# Changing an antibody's interface with a VapC toxin

Target, a bacterial VapC family toxin from a type II toxin-antitoxin system: MRLLLDTHVALWAIADSKRLSKAARSMMTEADEVYVSAASVWEVAIKRTLGKIDLDAQTFASAVRDSGFMSLAISDKHAAGVQALPLHHADPFDRLLAAQAIAEPLRLLTADPQLEPYSELVVRV

Starting antibody Fv: VH: EVQLVESGGGLVQPGGSLRLSCAASGFTGIFYRIHWVRQAPGKGLEWVGLIKVGSGSTIYDPKFQDRATISADNSKNTAYLQMNSLRAEDTAVYYCARADFKRILYWGQGTLVTVSS VL: DIQMTQSPSSLSASVGDRVTITCRASRDISNKLNWYQQKPGKAPKVLIYYANNLFEGVPSRFSGSGSGTDYTLTISSLQPEDFATYYCLQSYDYPYTFGQGTKVEIK

Structure prediction before any mutation:
Amino acid sequence: MRLLLDTHVALWAIADSKRLSKAARSMMTEADEVYVSAASVWEVAIKRTLGKIDLDAQTFASAVRDSGFMSLAISDKHAAGVQALPLHHADPFDRLLAAQAIAEPLRLLTADPQLEPYSELVVRV
Amino acid sequence: EVQLVESGGGLVQPGGSLRLSCAASGFTGIFYRIHWVRQAPGKGLEWVGLIKVGSGSTIYDPKFQDRATISADNSKNTAYLQMNSLRAEDTAVYYCARADFKRILYWGQGTLVTVSS
Amino acid sequence: DIQMTQSPSSLSASVGDRVTITCRASRDISNKLNWYQQKPGKAPKVLIYYANNLFEGVPSRFSGSGSGTDYTLTISSLQPEDFATYYCLQSYDYPYTFGQGTKVEIK
């Protein structure tokens, strides 16, 4: 089972947060590979600049590696794949994560119900 | 830095038991597994089993299933291997190792168990 | 059980030589093949995980390749500290199984 975490799930997993659901914990415990996208690192960097998070983006990237997660770079195929997605919502990071999950393929773990309509690969946790 | 230290080795009589500890330190993350691997003198590496520390579930090589128990105490960051009904062929250095998912990445230094009359 | 066969069982080489060690699985292991180095009297240490990923801190002269059932560890320029036994491990299916090892001796 090969997983992709959305940004919130990745942050919760790294922090061992109570917000990480039992379902997410179970899937990650049994996984073969767990990925975190460069898109999530980019989102953390933006949130840091806006003062919405007190976490350095490079520290986040290092914690991803130290947690045993694998980095997923953004390719032209990932970026172009966004154009084929339905217009369910406007969040460019979530849309890119959905496109990456479809392209690889990976199962995208998210707590956000708005991502579920993008693909059967999206798993609400 | 990730460190694993095995203890509990020594001389055991045939038919006896071993109780090994694996003390872990210096790492982050909650999705790791502790493996036990042994090596008889002058021989290759042999996988015994694992525990998934997040769930407590265990998997063993079938040849050890009936006499091996792997457990963990997460409050102490320690895993354990209990083996019973020991024979001379169980003489080995026993290693514990940390895996992140299916990647065994960090090894302890091992503890020697000698099974002899 | 998946059987892992390493070749050769031992080899002798000079400093600076290119060394290759092969590992063959009895069935497809989907790149879940890992390489370890063990020096005499020491614990194993990881070199390569999942066929071709170099672990951090491992010298770049080590590389892994292969897919399916056939995998290779390459040392591009053998150094004196590379005297050791090398093991492959499949982590695709239980029980995990090691190759029998390859002893590398420096001439």

The site spans the target's helical M28 to E30, the loop and strand from A31 to V34, and nearby loop residues D16, G68 and F69. It mixes acidic side chains, hydrophobic surface and exposed backbone.

HC and LC mark the antibody's heavy and light chains, each numbered sequentially rather than by an antibody scheme. Each mutant is compared with its parent, the best design so far. All structures and binding effects here come from computation, not measurement.

## 1. Could HC G54P/S55P cost the binder some of its grip on the target?

No, the predicted grip tightens, and this mutant becomes the parent. Both CDR-H2 prolines only graze target T29, as the serine did. Elsewhere, HC R33 gains a salt bridge to target E30 and HC T28 a hydrogen bond to the target's D66 backbone, while some hydrophobic contacts shift. The prolines may help by stiffening the loop.

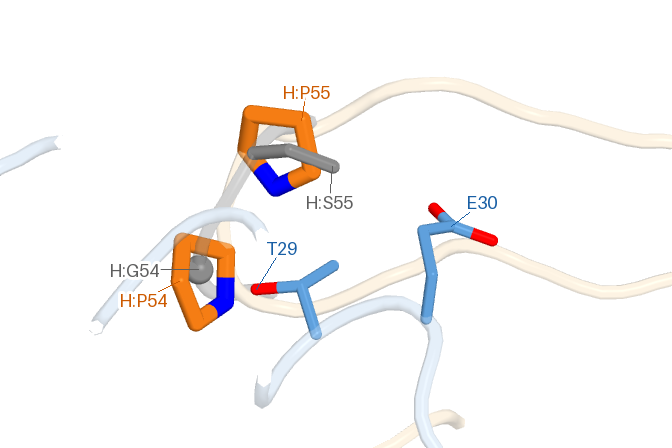
HC G54P/S55P beside target T29 and E30, with old side chains gray, new ones orange and target residues blue. Throughout, dashed lines are the polar contacts of just the one model drawn; the description keeps to bonds found in a majority of the models.

## 2. Is binding preserved in the mutant with HC R103V and LC Y50W?

No, predicted binding is greatly reduced. In the parent, HC R103 in CDR-H3 and LC Y50 in CDR-L2 hydrogen-bond to the target backbone at G68 and D32, respectively. Losing the guanidinium and hydroxyl groups may break those bonds, but the mutant has no reliable modelled position to confirm this.

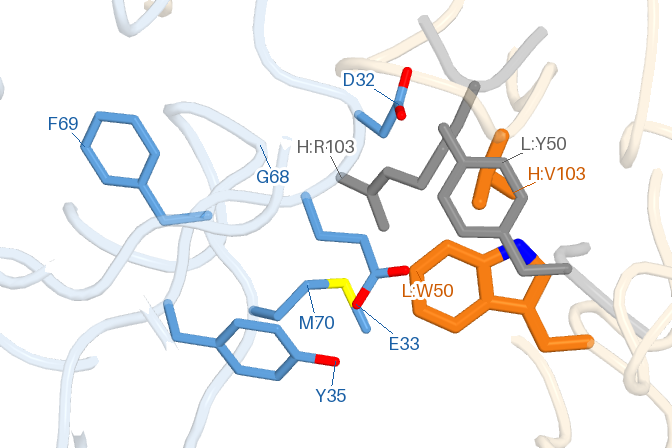
HC R103V and LC Y50W near target D32, E33, G68 and M70.

## 3. Would LC Y50T strengthen the binder's grip?

No, it weakens the modelled grip. Tyrosine rests against target D32 and E33 and bonds to the D32 backbone, whereas threonine offers only a hydrogen bond to E33. A short polar side chain apparently cannot replace the ring's reach and surface.

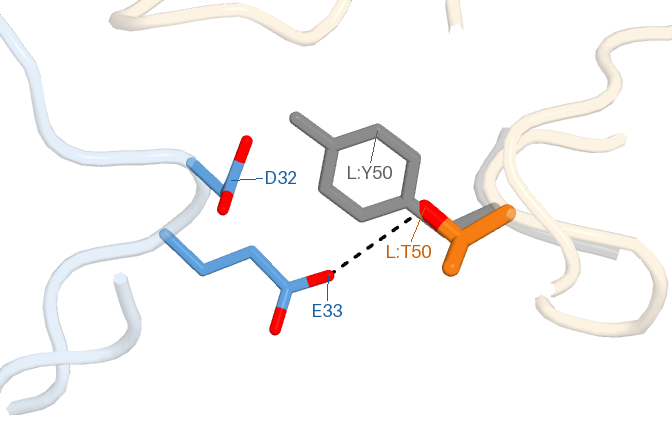
LC Y50T beside target D32 and E33.

## 4. Does HC F31W with LC K32W strengthen binding?

No, predicted binding gets weaker. In CDR-H1, HC W31 keeps phenylalanine's contacts with target L20, R25 and M28, adding F69 and a bond to the A13 backbone. In CDR-L1, LC W32 trades a salt bridge with target E33 for packing. The polar links gained in mutant 1 also vanish, so the extra bulk may disturb its neighbours, though neither change can be singled out.

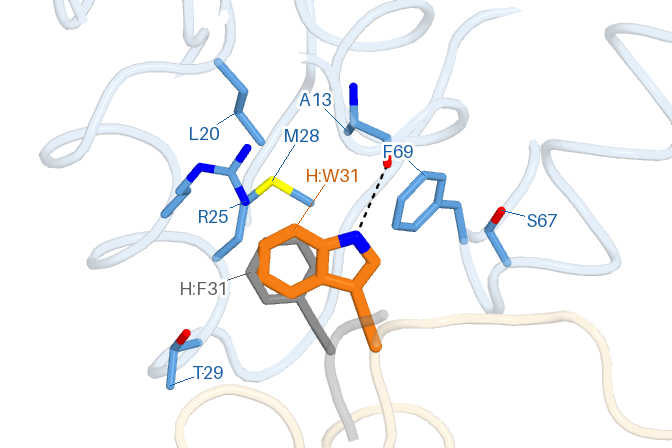
HC F31W among target A13, L20, R25, M28 and F69.

## 5. Could HC D100Y cost the binder some of its grip?

No, the computed grip tightens, and the change is carried forward. Aspartate at this CDR-H3 position touches target G68, while tyrosine covers S67 too. The broader ring, and perhaps the removal of negative charge near an acidic site, seems to outweigh the loss of the HC T28 hydrogen bond and HC R33 salt bridge.

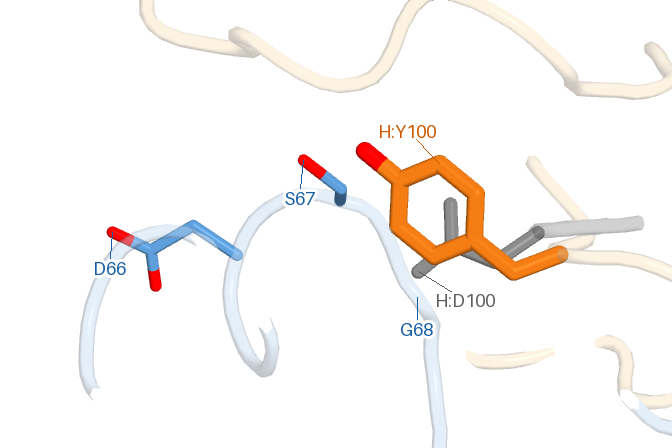
HC D100Y beside target D66, S67 and G68.

## 6. Is binding preserved in the HC S57R mutant?

Yes, predicted binding is essentially preserved, and the parent stays. The CDR-H2 serine has no lasting contact, while arginine forms a salt bridge with target E30. HC K52 already pairs with that glutamate, which may be why another positive charge adds little.

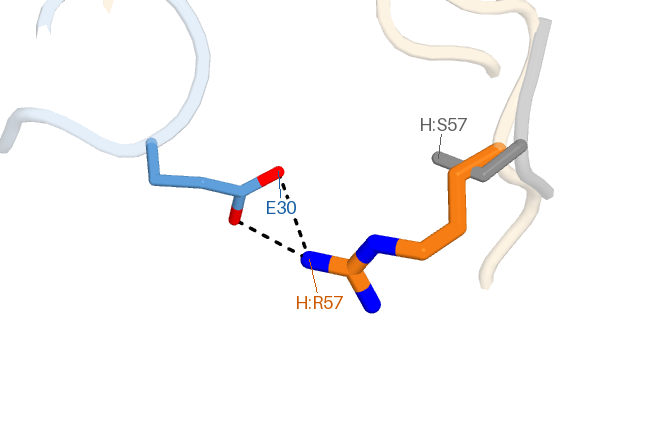
HC S57R beside target E30.

## 7. Would HC F101R/K102H/R103N with LC N53I strengthen the grip?

No, the predicted grip is far weaker, and no dependable complex emerges. In the parent, HC F101 lies against target A31, D32, V34 and F69, HC K102 pairs with target D32, and HC R103 bonds to the target's G68 backbone. LC N53 merely brushes target M70. Stripping CDR-H3 of its hydrophobic ring and rearranging its charges is the likeliest cause.

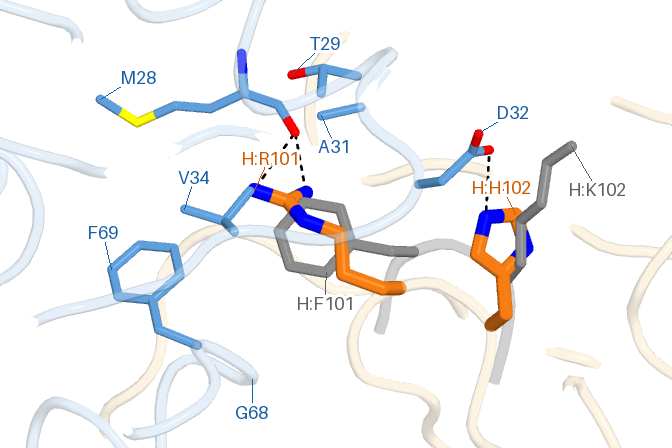
HC F101R/K102H near target A31, D32, V34 and F69.

## 8. Does HC T28N/R33T strengthen binding?

No, modelled binding gets weaker. Either residue at HC 28 only skims target D66. Further along CDR-H1, HC T33 loses arginine's hydrogen bond to the target's T29 backbone. Threonine is probably too short to reach, although that change is not tested alone.

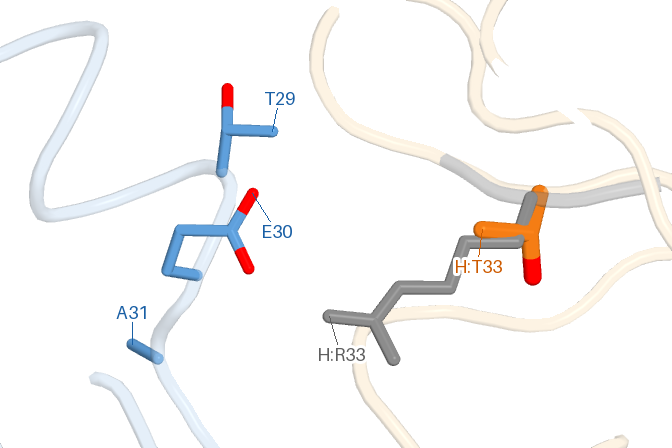
HC R33T near target T29, E30 and A31.

## 9. Could HC P54Q/R103K cost the binder some of its grip?

No, the predicted grip stays about as before, and the parent is kept. HC Q54 grazes target T29 just as proline does. HC K103 retains the hydrogen bond to the target's G68 backbone and also leans on that residue, suggesting that either long, positive donor can serve here.

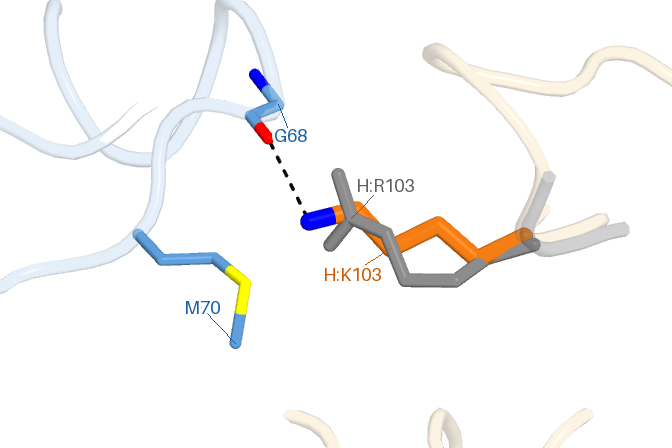
HC R103K beside target G68 and M70.

## 10. Is binding preserved in the HC T28R/F31E mutant?

No, computed binding falls sharply. HC R28 makes fuller contact with target D66, but HC E31 gives up phenylalanine's packing against target L20 and R25. It keeps target M28 and gains a hydrogen bond to T29, yet a carboxylate probably suits this largely hydrophobic patch poorly.

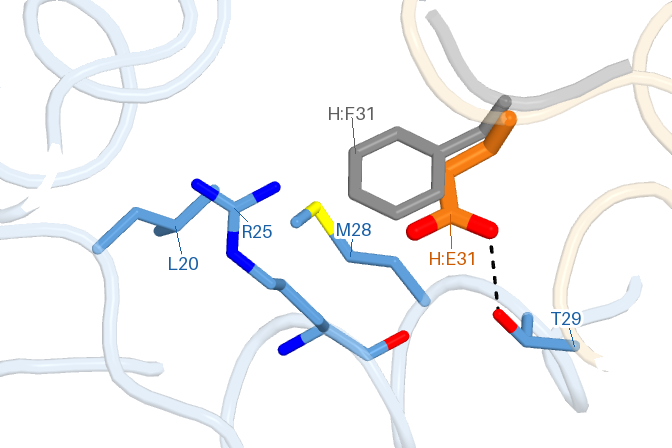
HC F31E among target L20, R25, M28 and T29.

## 11. Would HC K52L/P55S/S57R/K102R strengthen the grip?

Yes, it strengthens predicted binding, and this mutant becomes the parent. HC L52 gives up lysine's salt bridge to lie against target T29 and E30, while HC R57 takes over the pairing with E30. HC S55 stays marginal, and HC R102 keeps the salt bridge to target D32.

Since HC S57R alone makes little difference, the gain may come from dividing the work, with leucine packing and arginine supplying charge. The other two changes could also contribute.

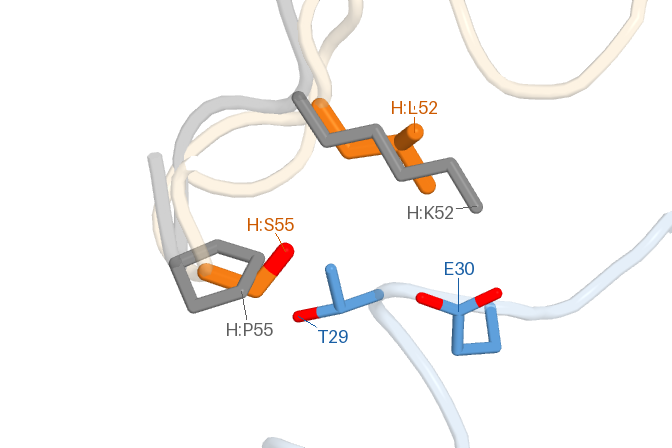
HC K52L/P55S beside target T29 and E30.

## 12. Does HC Y100P strengthen binding?

No, predicted binding gets weaker. In the current parent, HC Y100 covers target S67 and G68 and also hydrogen-bonds to the D66 backbone. Proline keeps only the G68 contact, presumably because it lacks both the reach and a donor group.

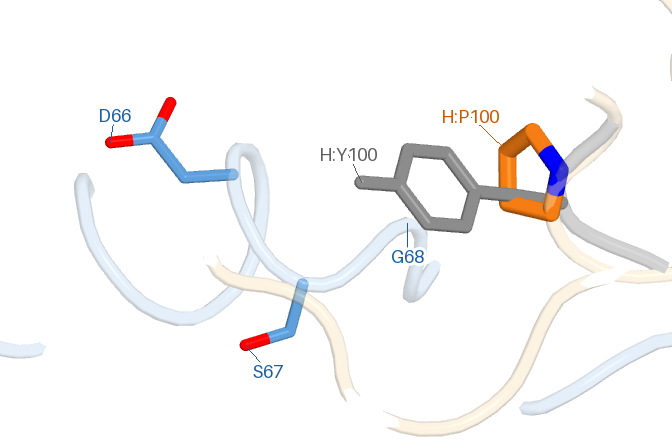
HC Y100P beside target D66, S67 and G68.

## 13. Could HC I30H/Y100L cost the binder some of its grip?

Yes, the modelled grip loosens greatly. HC H30 in CDR-H1 touches target D16 as isoleucine does, while HC L100 loses target S67 and the D66 backbone bond. Hydrophobicity alone seems insufficient at HC 100, though the histidine may share the blame.

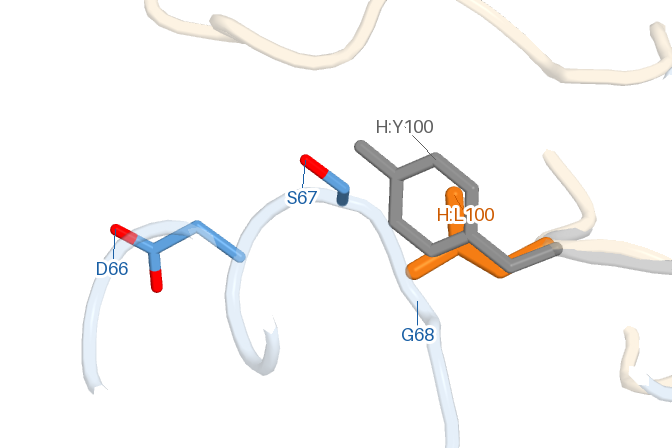
HC Y100L beside target D66, S67 and G68.

## 14. Is binding preserved in the HC G29K mutant?

No, predicted binding is greatly reduced. The CDR-H1 glycine hardly meets target D66 and S67, whereas lysine presses on both and bonds to the D66 backbone. HC Y100 loses target S67, but the contacts do not explain so large a drop. The loop may need glycine's small size or backbone freedom.

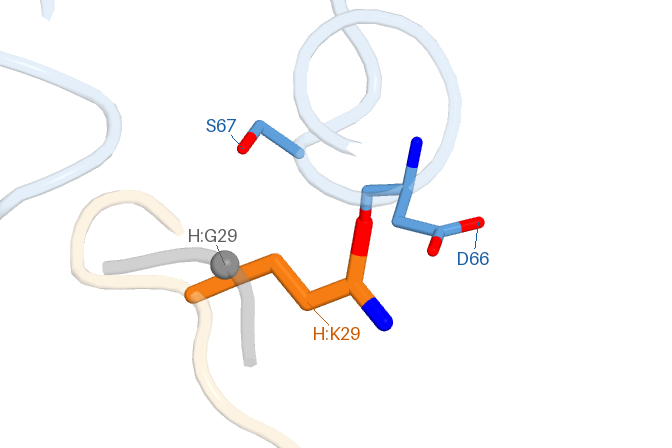
HC G29K beside target D66 and S67.

## 15. Would LC K32N strengthen the grip?

No, computed binding stays roughly where it was, and the parent stands. Asparagine loses lysine's salt bridge to target E33, but HC R103 picks up that glutamate, which may compensate.

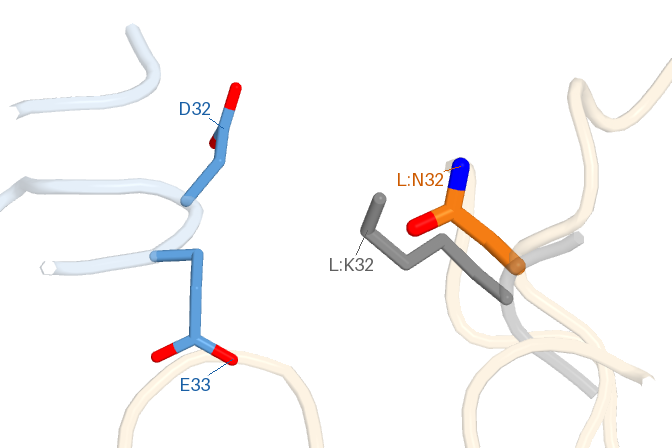
LC K32N near target D32 and E33.

## 16. Does HC G29A/F31E strengthen binding?

No, predicted binding gets far weaker, and the antibody cannot be placed with confidence. The parent's HC G29 sits near target D66 and S67, while HC F31 covers target L20, R25, M28 and T29. Replacing that ring with a charge plausibly hurts, as in mutant 10, and losing the glycine may add to it.

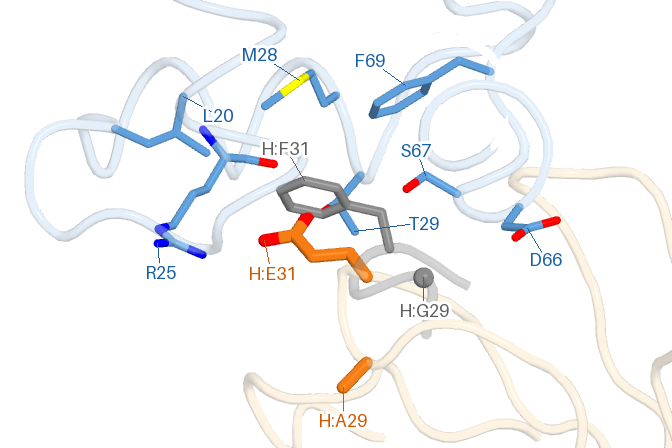
HC G29A/F31E near target L20, R25, M28, D66 and S67.

## 17. Could HC L52I/F101L cost the binder some of its grip?

Yes, the predicted grip loosens severely, leaving the bound arrangement uncertain. In the parent, HC L52 meets target T29 and E30, and HC F101 meets target A31, D32, V34 and F69. Both changes keep hydrophobic character, so shape probably matters at one or both positions.

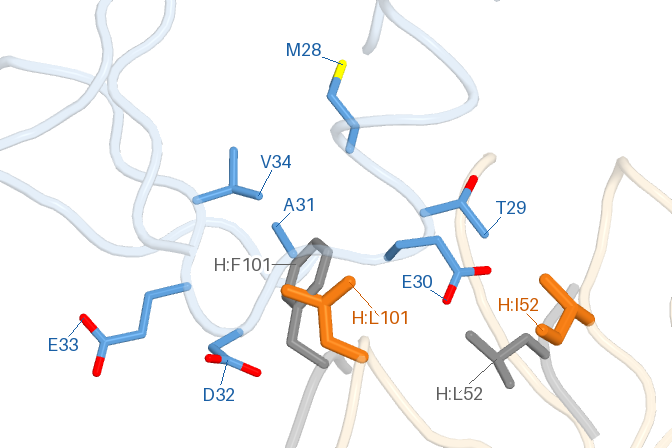
HC L52I/F101L near target T29, E30, A31, D32 and V34.

## What does this target want from a binder?

The best design overall is mutant 11: VH: EVQLVESGGGLVQPGGSLRLSCAASGFTGIFYRIHWVRQAPGKGLEWVGLILVPSGRTIYDPKFQDRATISADNSKNTAYLQMNSLRAEDTAVYYCARAYFRRILYWGQGTLVTVSS VL: DIQMTQSPSSLSASVGDRVTITCRASRDISNKLNWYQQKPGKAPKVLIYYANNLFEGVPSRFSGSGSGTDYTLTISSLQPEDFATYYCLQSYDYPYTFGQGTKVEIK

It carries HC K52L/G54P/S57R/D100Y/K102R, with HC 55 back to serine and the light chain unchanged. Its modelled interface is confident, and its predicted binding is far better than the starting antibody's.

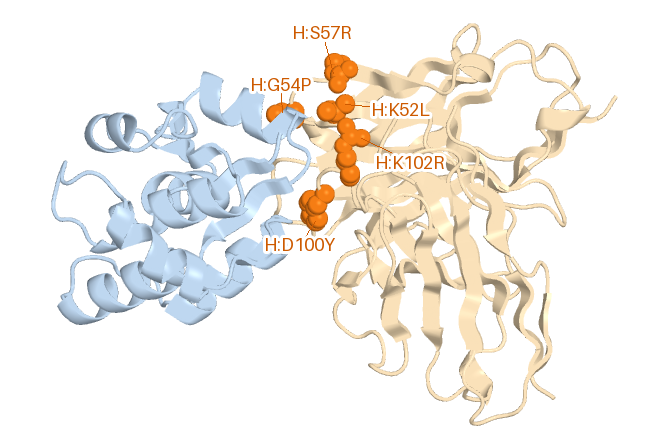
The whole final complex, with the target pale blue, the binder pale orange and side chains that differ from the start as orange spheres.

The predictions favor aromatic rings across the interface. HC F31 covers the patch around target L20 and M28, and HC F101 lies against target V34 and F69. Tyrosines at HC 100 and LC 50 combine packing with hydrogen bonds to the target backbone at D66 and D32.

Around these rings, they favor long, positive side chains with specific partners. HC R57 and HC R102 pair with target E30 and D32, HC R33 bonds to the target backbone at T29 and A31, and arginine or lysine at HC 103 reaches target G68. In CDR-H2, HC L52 and HC P54 supply nonpolar packing against target T29. LC E56 also pairs with target R65, though its contribution is untested, while the LC K32 salt bridge appears replaceable.

The predictions argue against shrinking the aromatic residues, placing an acid at HC 31, shortening HC 33 or HC 103 to small side chains, or replacing HC G29, although several of these warnings rest on combined changes. Added bulk or extra contacts alone do not ensure better predicted binding.